# Substitutions in a minibinder against phosphoglycerate dehydrogenase

The starting design is a 66-residue, three-helix minibinder modelled against phosphoglycerate dehydrogenase from the Bacteroidota/Chlorobiota group. All structures and effects come from comparing computed models, not from measurement.

Target sequence: MKKYVLLLETIDDEADQLLRNSAIVIEAFDGSDIVKLAQSSDISAIITRGKGIVNKHLMDVCPHLEVVARCGVGLDNIDVAEASRRKVKVINAPGSNSGTIAEHTLTLMLMSIRNAWKSVERVKAGDWAWRSRYQGDELRGKTLGILGMGNIGKRVAGLASAFGMHVIFWDKFPVESEFKSFEMNEVLQRSDIVTIHVPLLSETANLIGRKELSLMQPHAILINAARGAIVDEDALTEALNMDYIAGFAADVLATEPPPGDNPLVNHPKTLITPHSGSLTKTTYREMCVSTIENVVSILNGGKADPASVFNRESILP

Starting design: GDEEYEEYRKKYLSVLKSYFSSELAELFIKEVEKMAKDEIDENGLGDEDADIEMSFGADMFIDYYA

In silico complex, binder last:
């Protein structure tokens, strides 16, 4: 007999079909009285993407709840402590966007070095003569300095190496790699492109400030697809204005959305994407399908991928 | 209490060792503890909250490095 699942938001079509093949779905989308809908049936699972809030009050009306699942990584909208007290599994999709962020990092690198956006803009404006002023360059033969050699950093290293770049790195921790590690200051000094892939910690906040920027080459480009607060944006703005570095490309800023007067947003040396590095159709589908497969497995008496059970240790007997 | 905190530390060190070498896991757990203590102190939480705070920290390192 199929169990009841409360779906708080729409999900990828493939994942939706998989879910409905295995469970009776109760839709609790925008404008719904979510608690009333949850009371109408014996809910075994609650599924959200990030807007649907799963709090104690909602769990109170689902006495046979087995799992709460987020199609994504962050769990800000789920009361994980309460789920754990109830021995309810919390499922997310860890690491599901690592390849996608690595790809976006390469996108920022290529757009920056090739000045590709400018060329497209000029052709659309009828300015073919732009080709005579084009001063773009290529990745081949250049040095990429990676700050943070975790899952994303390692993927970026592999991709950059395939483009013919020389890859060097720094990591606070003794991470093993086929690429050569140096102290951070030396990575900054040697690199044509520096890309940030460290987690945001108290000691990585403002990791790249005035001193660090002064160590970079005047032709160097700084890339940030990690977290905005890792870069001191006042120091960065100064460095760009004074030509201490040639460019900054990022998918993140310290304040999102940036205020209208943020000097980096319209700066001629910056290229900013709107925290969209993980927002691909492919990753969205994969996160949803993977999450729903785990939910369905749990509801059928099976096991989810242990890596996807966020609170796995908190719910052991 | 300090005993509950140490139980949680041992739990999450064991989790980290399932993903990483003992050397890395020991380094990561030190950071996880620091993050948990900072969060607990900043928000006036108790030692019982260490379980969930350490789980967030451990998950962060697993997500970034494993």
């Amino acid at each position: 007999m199929k169990k009841y699942v409360l779906l708080l938001e729409t999900i990828d079509d493939e994942a939706d079909q998989l879910l409905r093949n295995s469970a009776i779905v109760i839709e609790a989308f925008d404008g719904s009285d979510i608690v009333k809908l949850a009371q109408s049936s014996d809910i075994s699972a609650i599924i959200t993407r990030g807007k649907g809030i799963v709090n104690k009050h909602l769990m109170d009306v689902c006495p046979h709840l087995e799992v709460v699942a987020r199609c994504g990584v962050g769990l800000d909208n789920i009361d994980v402590a309460e789920a754990s007290r109830r021995k309810v599994k919390v499922i997310n999709a860890p690491g599901s966007n690592s390849g996608t962020i690595a790809e976006h990092t390469l996108t920022l690198m290529l757009m920056s070095i090739r000045n590709a956006w400018k060329s497209v803009e000029r052709v659309k404006a009828g300015d073919w003569a732009w080709r005579s002023r084009y001063q773009g360059d290529e990745l081949r033969g250049k040095t990429l300095g990676i700050l943070g050699m975790g899952n994303i950093g390692k993927r970026v290293a592999g991709l950059a190496s395939a483009f013919g770049m020389h890859v060097i790195f720094w990591d606070k921790f003794p991470v093993e790699s086929e690429f050569k590690s140096f102290e951070m200051n030396e990575v900054l000094q040697r690199s044509d492109i520096v890309t940030i892939h460290v987690p945001l910690l108290s000691e990585t906040a403002n990791l790249i400030g005035r001193k660090e920027l002064s160590l970079m080459q005047p032709h160097a480009i700084l890339i940030n697809a990690a977290r905005g607060a890792i870069v001191d944006e006042d120091a960065l703005t100064e460095a760009l204005n004074m030509d201490y570095i040639a460019g900054f490309a990022a998918d993140v800023l310290a304040t999102e959305p940036p205020p209208g007067d943020n000097p980096l947003v319209n700066h001629p040396k910056t290229l900013i994407t709107p925290h969209s590095g993980s927002l691909t159709k492919t990753t969205y589908r994969e996160m949803c399908v993977s999450t729903i497969e785990n939910v369905v497995s749990i509801l059928n008496g099976g096991k989810a991928d242990p890596a996807s059970v966020f609170n796995r240790e908190s719910i052991l007997p | 209490g300090d005993e509950e905190y140490e139980e949680y530390r041992k739990k999450y060190l064991s989790v980290l060792k399932s993903y990483f070498s003992s050397e890395l896991a020991e380094l990561f757990i030190k950071e996880v503890e620091k993050m948990a203590k900072d969060e607990i102190d900043e928000n006036g939480l108790g030692d019982e909250d260490a379980d969930i705070e350490m789980s967030f920290g451990a998950d962060m390192f697993i997500d970034y490095y494993a």

Helix 1 lies beside target residues R312 to S314, and helix 2 covers the target loop around F173. Helix 3 runs from target V80 past F310 to the loops bearing G150 and P199. Each mutant derives from the best design so far, called the parent sequence. Substitutions are always in the binder.

## 1. E31D, S55I, F56Y, Y64G

In the starting design, E31 forms a salt bridge with target K172, S55 and F56 touch target F310, and Y64 meets target N151 and P199. This mutant, compared with the parent sequence, is predicted to reduce affinity greatly and is discarded. No reliable pose emerges, so the cause is uncertain, although glycine removes a packing ring and may loosen helix 3.

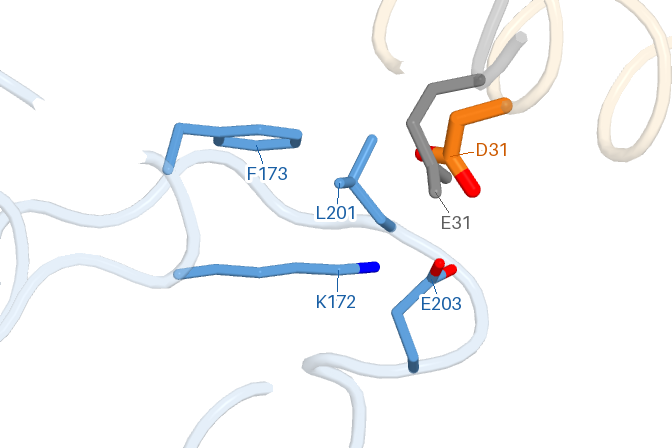
E31D overlaid on the parent pose near target K172, F173, L201 and E203, with the old side chain gray, the new orange and target residues blue. Here and below, any dashes link polar atoms that lie close in one sampled model; the text counts only contacts that most of the models share.

## 2. L24K, E53Y, D59N

L24 rests against target P174 and D59 against target F310, while E53 has no steady partner. The predicted effect on binding is favorable, and the mutant becomes the parent sequence. Y53 contacts target A81 and hydrogen-bonds to R85, N59 hydrogen-bonds to target E313 and the F310 backbone, and K24 only grazes P174. The added ring and the removal of negative charge near E313 may both help.

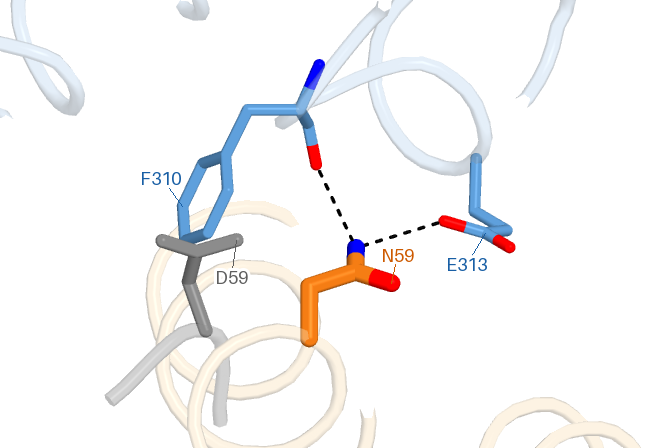
D59N beside target F310 and E313.

## 3. V15L, E31D, N59S, D63F

V15 touches target E313, E31 pairs with target K172, N59 bonds to target F310 and E313, and the D63 backbone bonds to target N151. With these substitutions in place, predicted engagement is far worse, and the parent sequence stays. The binder cannot be placed confidently. Shortening residues 31 and 59 may put their polar partners out of reach.

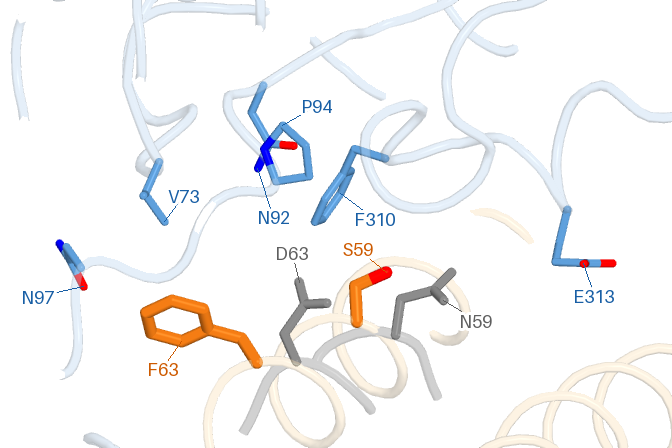
D63F and N59S near target N92, P94, F310 and E313.

## 4. S55D, D63Q

S55 only brushes target N311, E313 and S314, and D63 bonds to target N151 through its backbone. After these substitutions, the binder is expected to hold the target more tightly, and both are carried forward. D55 settles against the residues serine brushed and hydrogen-bonds to the S314 side chain and backbone. Q63 keeps the N151 bond, bonds to target N92, and lies against P94 and F310. Greater reach plausibly helps at both positions.

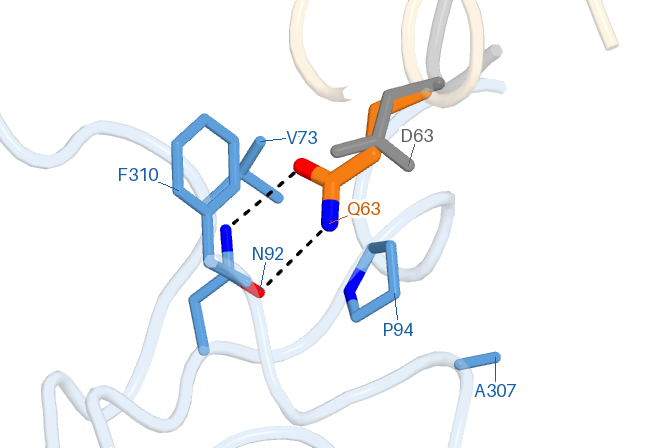
D63Q near target N92, P94 and F310.

## 5. L27I, M35L, N59D

L27 covers target F173 and P174, M35 touches target L201, and N59 bonds to the target F310 backbone. The computed binding verdict is strongly unfavorable, and the parent sequence stands. No dependable pose is available to explain it. Aspartate lacks asparagine's hydrogen-bond donor and restores charge near target E313, but the starting design docks with D59, so this is probably only part of the cause.

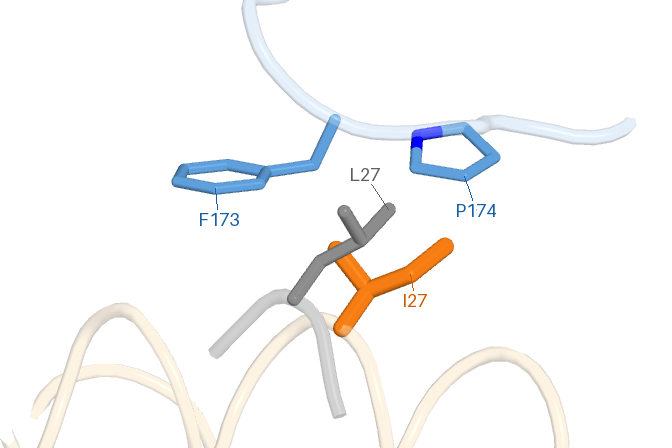
L27I beside target F173 and P174.

## 6. L27F, D55G

L27 sits on target F173 and P174, while D55 hydrogen-bonds to target S314. When modelled, this pair appears to impair binding severely and is not kept. The binder shifts: F27 meets target K172, F173, L201 and E203, G55 scarcely reaches S314, and binder E31 loses its salt bridge. The bulkier ring may displace helix 2 while glycine gives up a polar anchor.

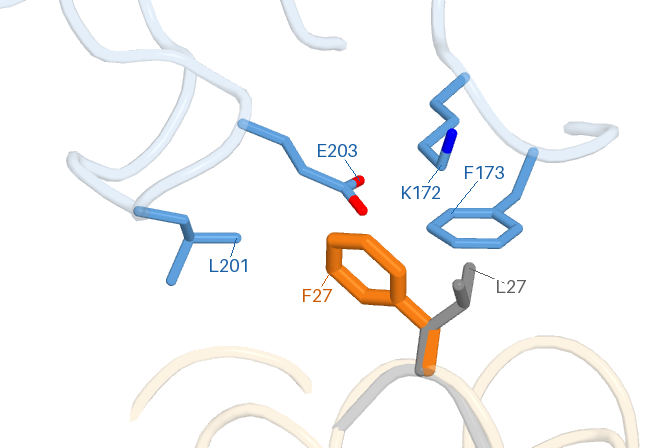
L27F near target K172, F173, L201 and E203, with the parent overlaid on the new pose.

## 7. K11L, K34Q, D51T, M60F

K11 bonds to the target E313 backbone, K34 pairs with target E203, D51 touches target S314, and M60 touches target L201. This set is predicted to reduce affinity sharply, leaving the parent sequence in place. L11 and Q34 make no stable contact and T51 makes little, although F60 reaches target P199 as well as L201. Losing lysines beside target glutamates may outweigh that packing.

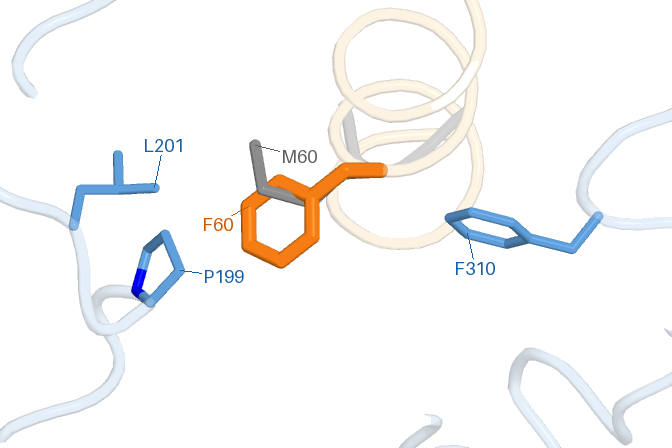
M60F near target P199, L201 and F310.

## 8. Y12F, L45V, D55Q

Y12 lies against target E313, L45 grazes target R85, and D55 bonds to target S314. The predicted effect is highly unfavorable, and the mutant is dropped. F12 retains its contact, V45 has none, and Q55 bonds to the target F310 backbone instead. Binder I52 and Y53 lose packing against target A81, S84 and R85, suggesting that the longer glutamine changes how helix 3 sits.

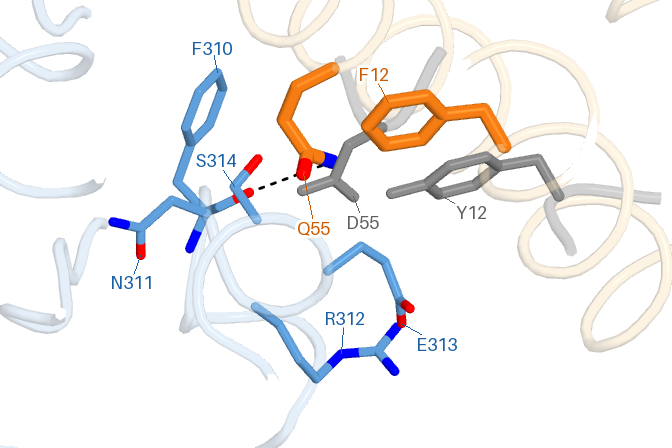
D55Q and Y12F along target F310 to S314.

## 9. F28G, Y64R

F28 contacts target F173. Y64 nestles among target G150, H197, V198 and P199, hydrogen-bonding to N151 and the H197 backbone. With both substitutions in place, modelled engagement is far worse, and neither is retained. R64 keeps only N151 and P199 as partners, and G28 hardly meets F173. A flexible, charged chain probably fills the tyrosine's site poorly, while glycine offers almost no packing surface.

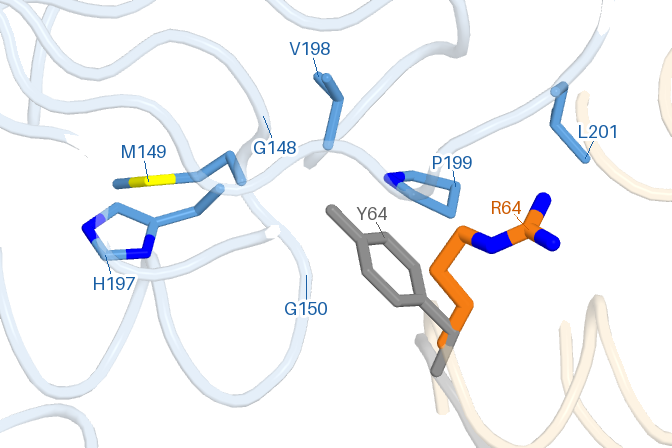
Y64R among target G148 to G150 and H197 to P199.

## 10. N59M, M60W, Y64L

N59 bonds to the target F310 backbone, M60 touches target L201, and Y64 lies between target G150 and P199. After these substitutions, the binder is expected to hold on much more loosely, so the parent sequence remains. W60 contacts P199 and L201, but M59 loses the F310 bond and L64 loses target G150, H197 and V198. Hydrophobic bulk apparently cannot replace well-placed polar groups here.

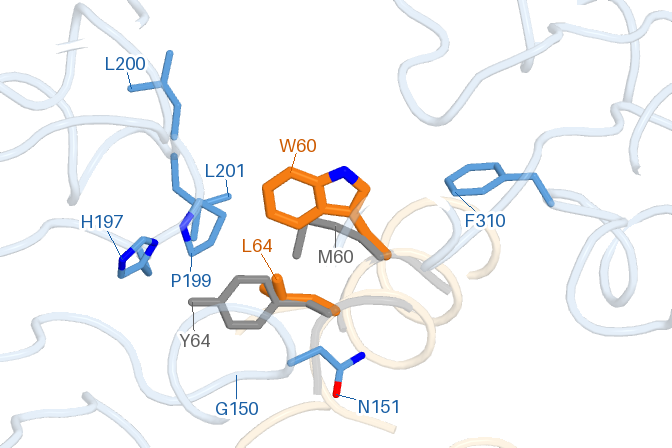
Y64L and M60W near target G150, H197, P199 and L201.

## 11. E31I, K34I, D51E, Y65R

E31 and K34 form salt bridges with target K172 and E203, respectively. D51 touches target S314, and Y65 lies against target G150 and F173 while bonding to D171. The predicted binding verdict is strongly unfavorable, and the set is rejected. The pose is too uncertain to interpret, though removing the charge pairs and an aromatic ring could each contribute.

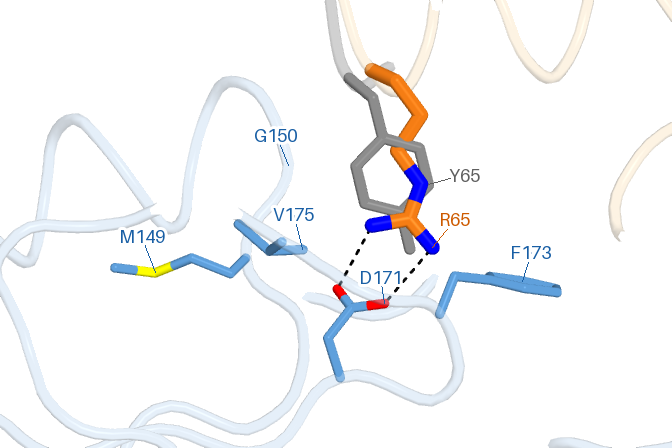
Y65R near target G150, D171 and F173.

## 12. Q63I, Y64D

Q63 contacts target N92, P94 and F310, and Y64 occupies the site beside target H197. As modelled, these substitutions appear to impair binding greatly, and the parent sequence is unchanged. No trustworthy placement results. Isoleucine cannot form glutamine's side-chain hydrogen bond, and aspartate may be costly to bury where a ring sat.

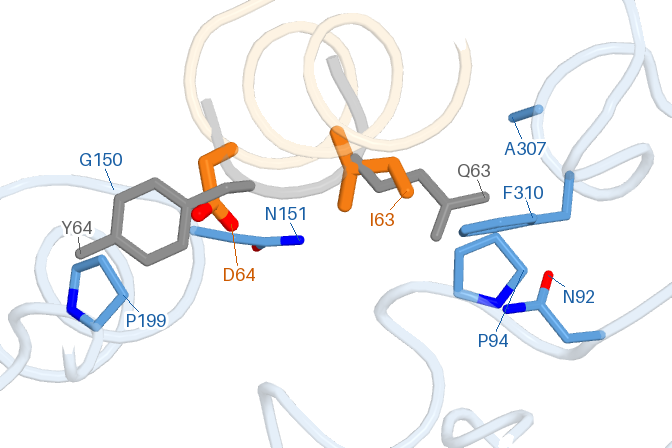
Y64D and Q63I near target N92, P94, G150 and P199.

## 13. K24L, D55Q, Q63D

K24 bonds to the target P174 backbone, D55 to target S314, and Q63 to target N92. Compared with the parent sequence, this mutant is predicted to reduce affinity and is set aside. L24 rests on P174 and Q55 still bonds to S314, but D63 retains only its backbone bond to target N151. As in mutant 8, which shares D55Q, packing near target R85 is lost. That change and the shorter residue 63 may both matter.

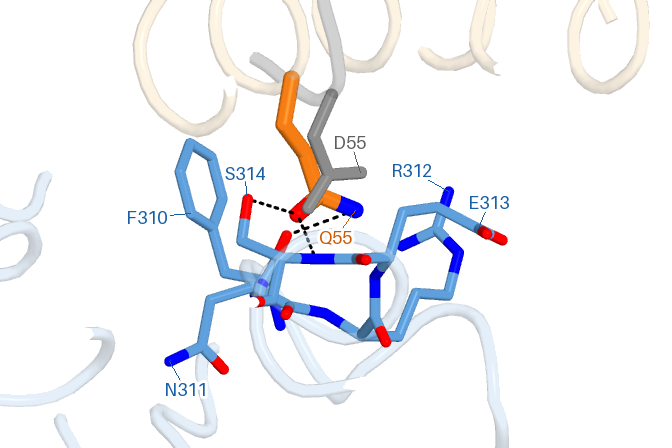
D55Q along target F310 to S314.

## 14. F28L, I52M, Y64Q

F28 touches target F173, I52 lies against target A81, S84 and R85, and Y64 spans target G150 and H197 to P199. The computed effect is very unfavorable, and the parent sequence is kept. L28 and M52 preserve their partners. Q64 still bonds to target N151 and H197 but packs only against P199, suggesting that the ring itself matters. Binder D49 and Y53 also lose their polar links to R85.

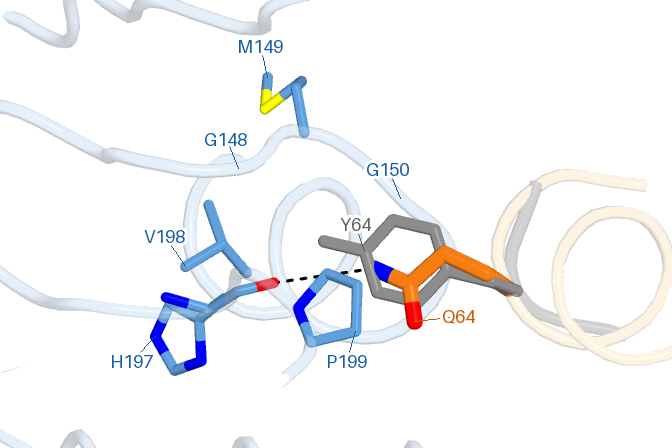
Y64Q among target G148 to G150 and H197 to P199.

## 15. V15Y, E23K, D49E, F56M

V15 touches target E313, E23 has no steady partner, D49 pairs with target R85, and F56 contacts target V80 and F310. With these substitutions in place, predicted engagement is better, and all are kept. Y15 adds packing and a hydrogen bond to target R312, E49 lies against R85 while keeping the salt bridge, and M56 also reaches target A81. K23 remains unengaged, so the gain probably comes from some combination of the other three.

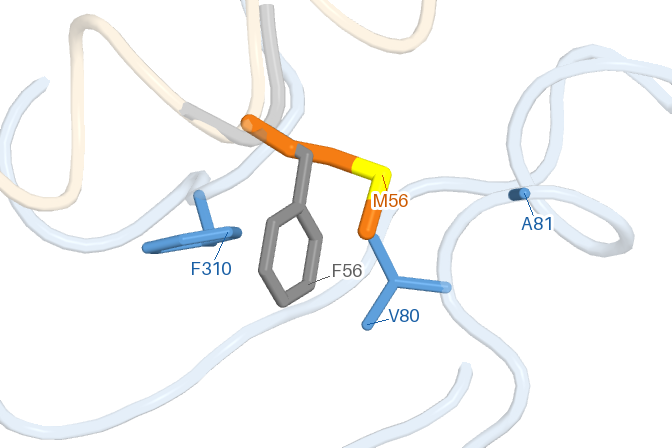
F56M near target V80, A81 and F310.

## The resulting design and the target's preferences

Mutant 15 is the best design overall and is predicted to bind far better than the start. It carries V15Y, E23K, L24K, D49E, E53Y, S55D, F56M, D59N and D63Q.

Final sequence: GDEEYEEYRKKYLSYLKSYFSSKKAELFIKEVEKMAKDEIDENGLGDEEADIYMDMGANMFIQYYA

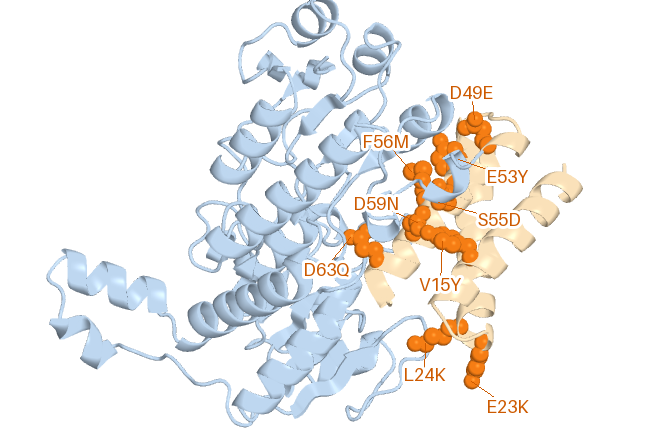
The final complex, with the target pale blue, the binder pale orange and side chains that differ from the start as orange spheres.

Because substitutions always occur in groups, single-position preferences are inferences. The predictions favor an interface carried mainly by helix 3. Near target V80 to R85, they favor acidic E49, hydrophobic I52 and M56, and a hydrogen-bonding ring at Y53. Along target F310 to S314, they favor a short carboxylate at binder position 55 and a neutral amide at 59, with the longer Q63 reaching target P94. Binder Y64 and Y65 combine aromatic packing with bonds to target H197 and D171.

Support comes from binder K11 and Y15 near target R312 and E313, hydrophobic L27 and F28 over target F173 and P174, and E31 paired with target K172. The predictions disfavor mutants that replace either terminal tyrosine, remove the amide at 59 or 63, put glycine or glutamine at 55, reshape L27, or shorten or neutralize E31.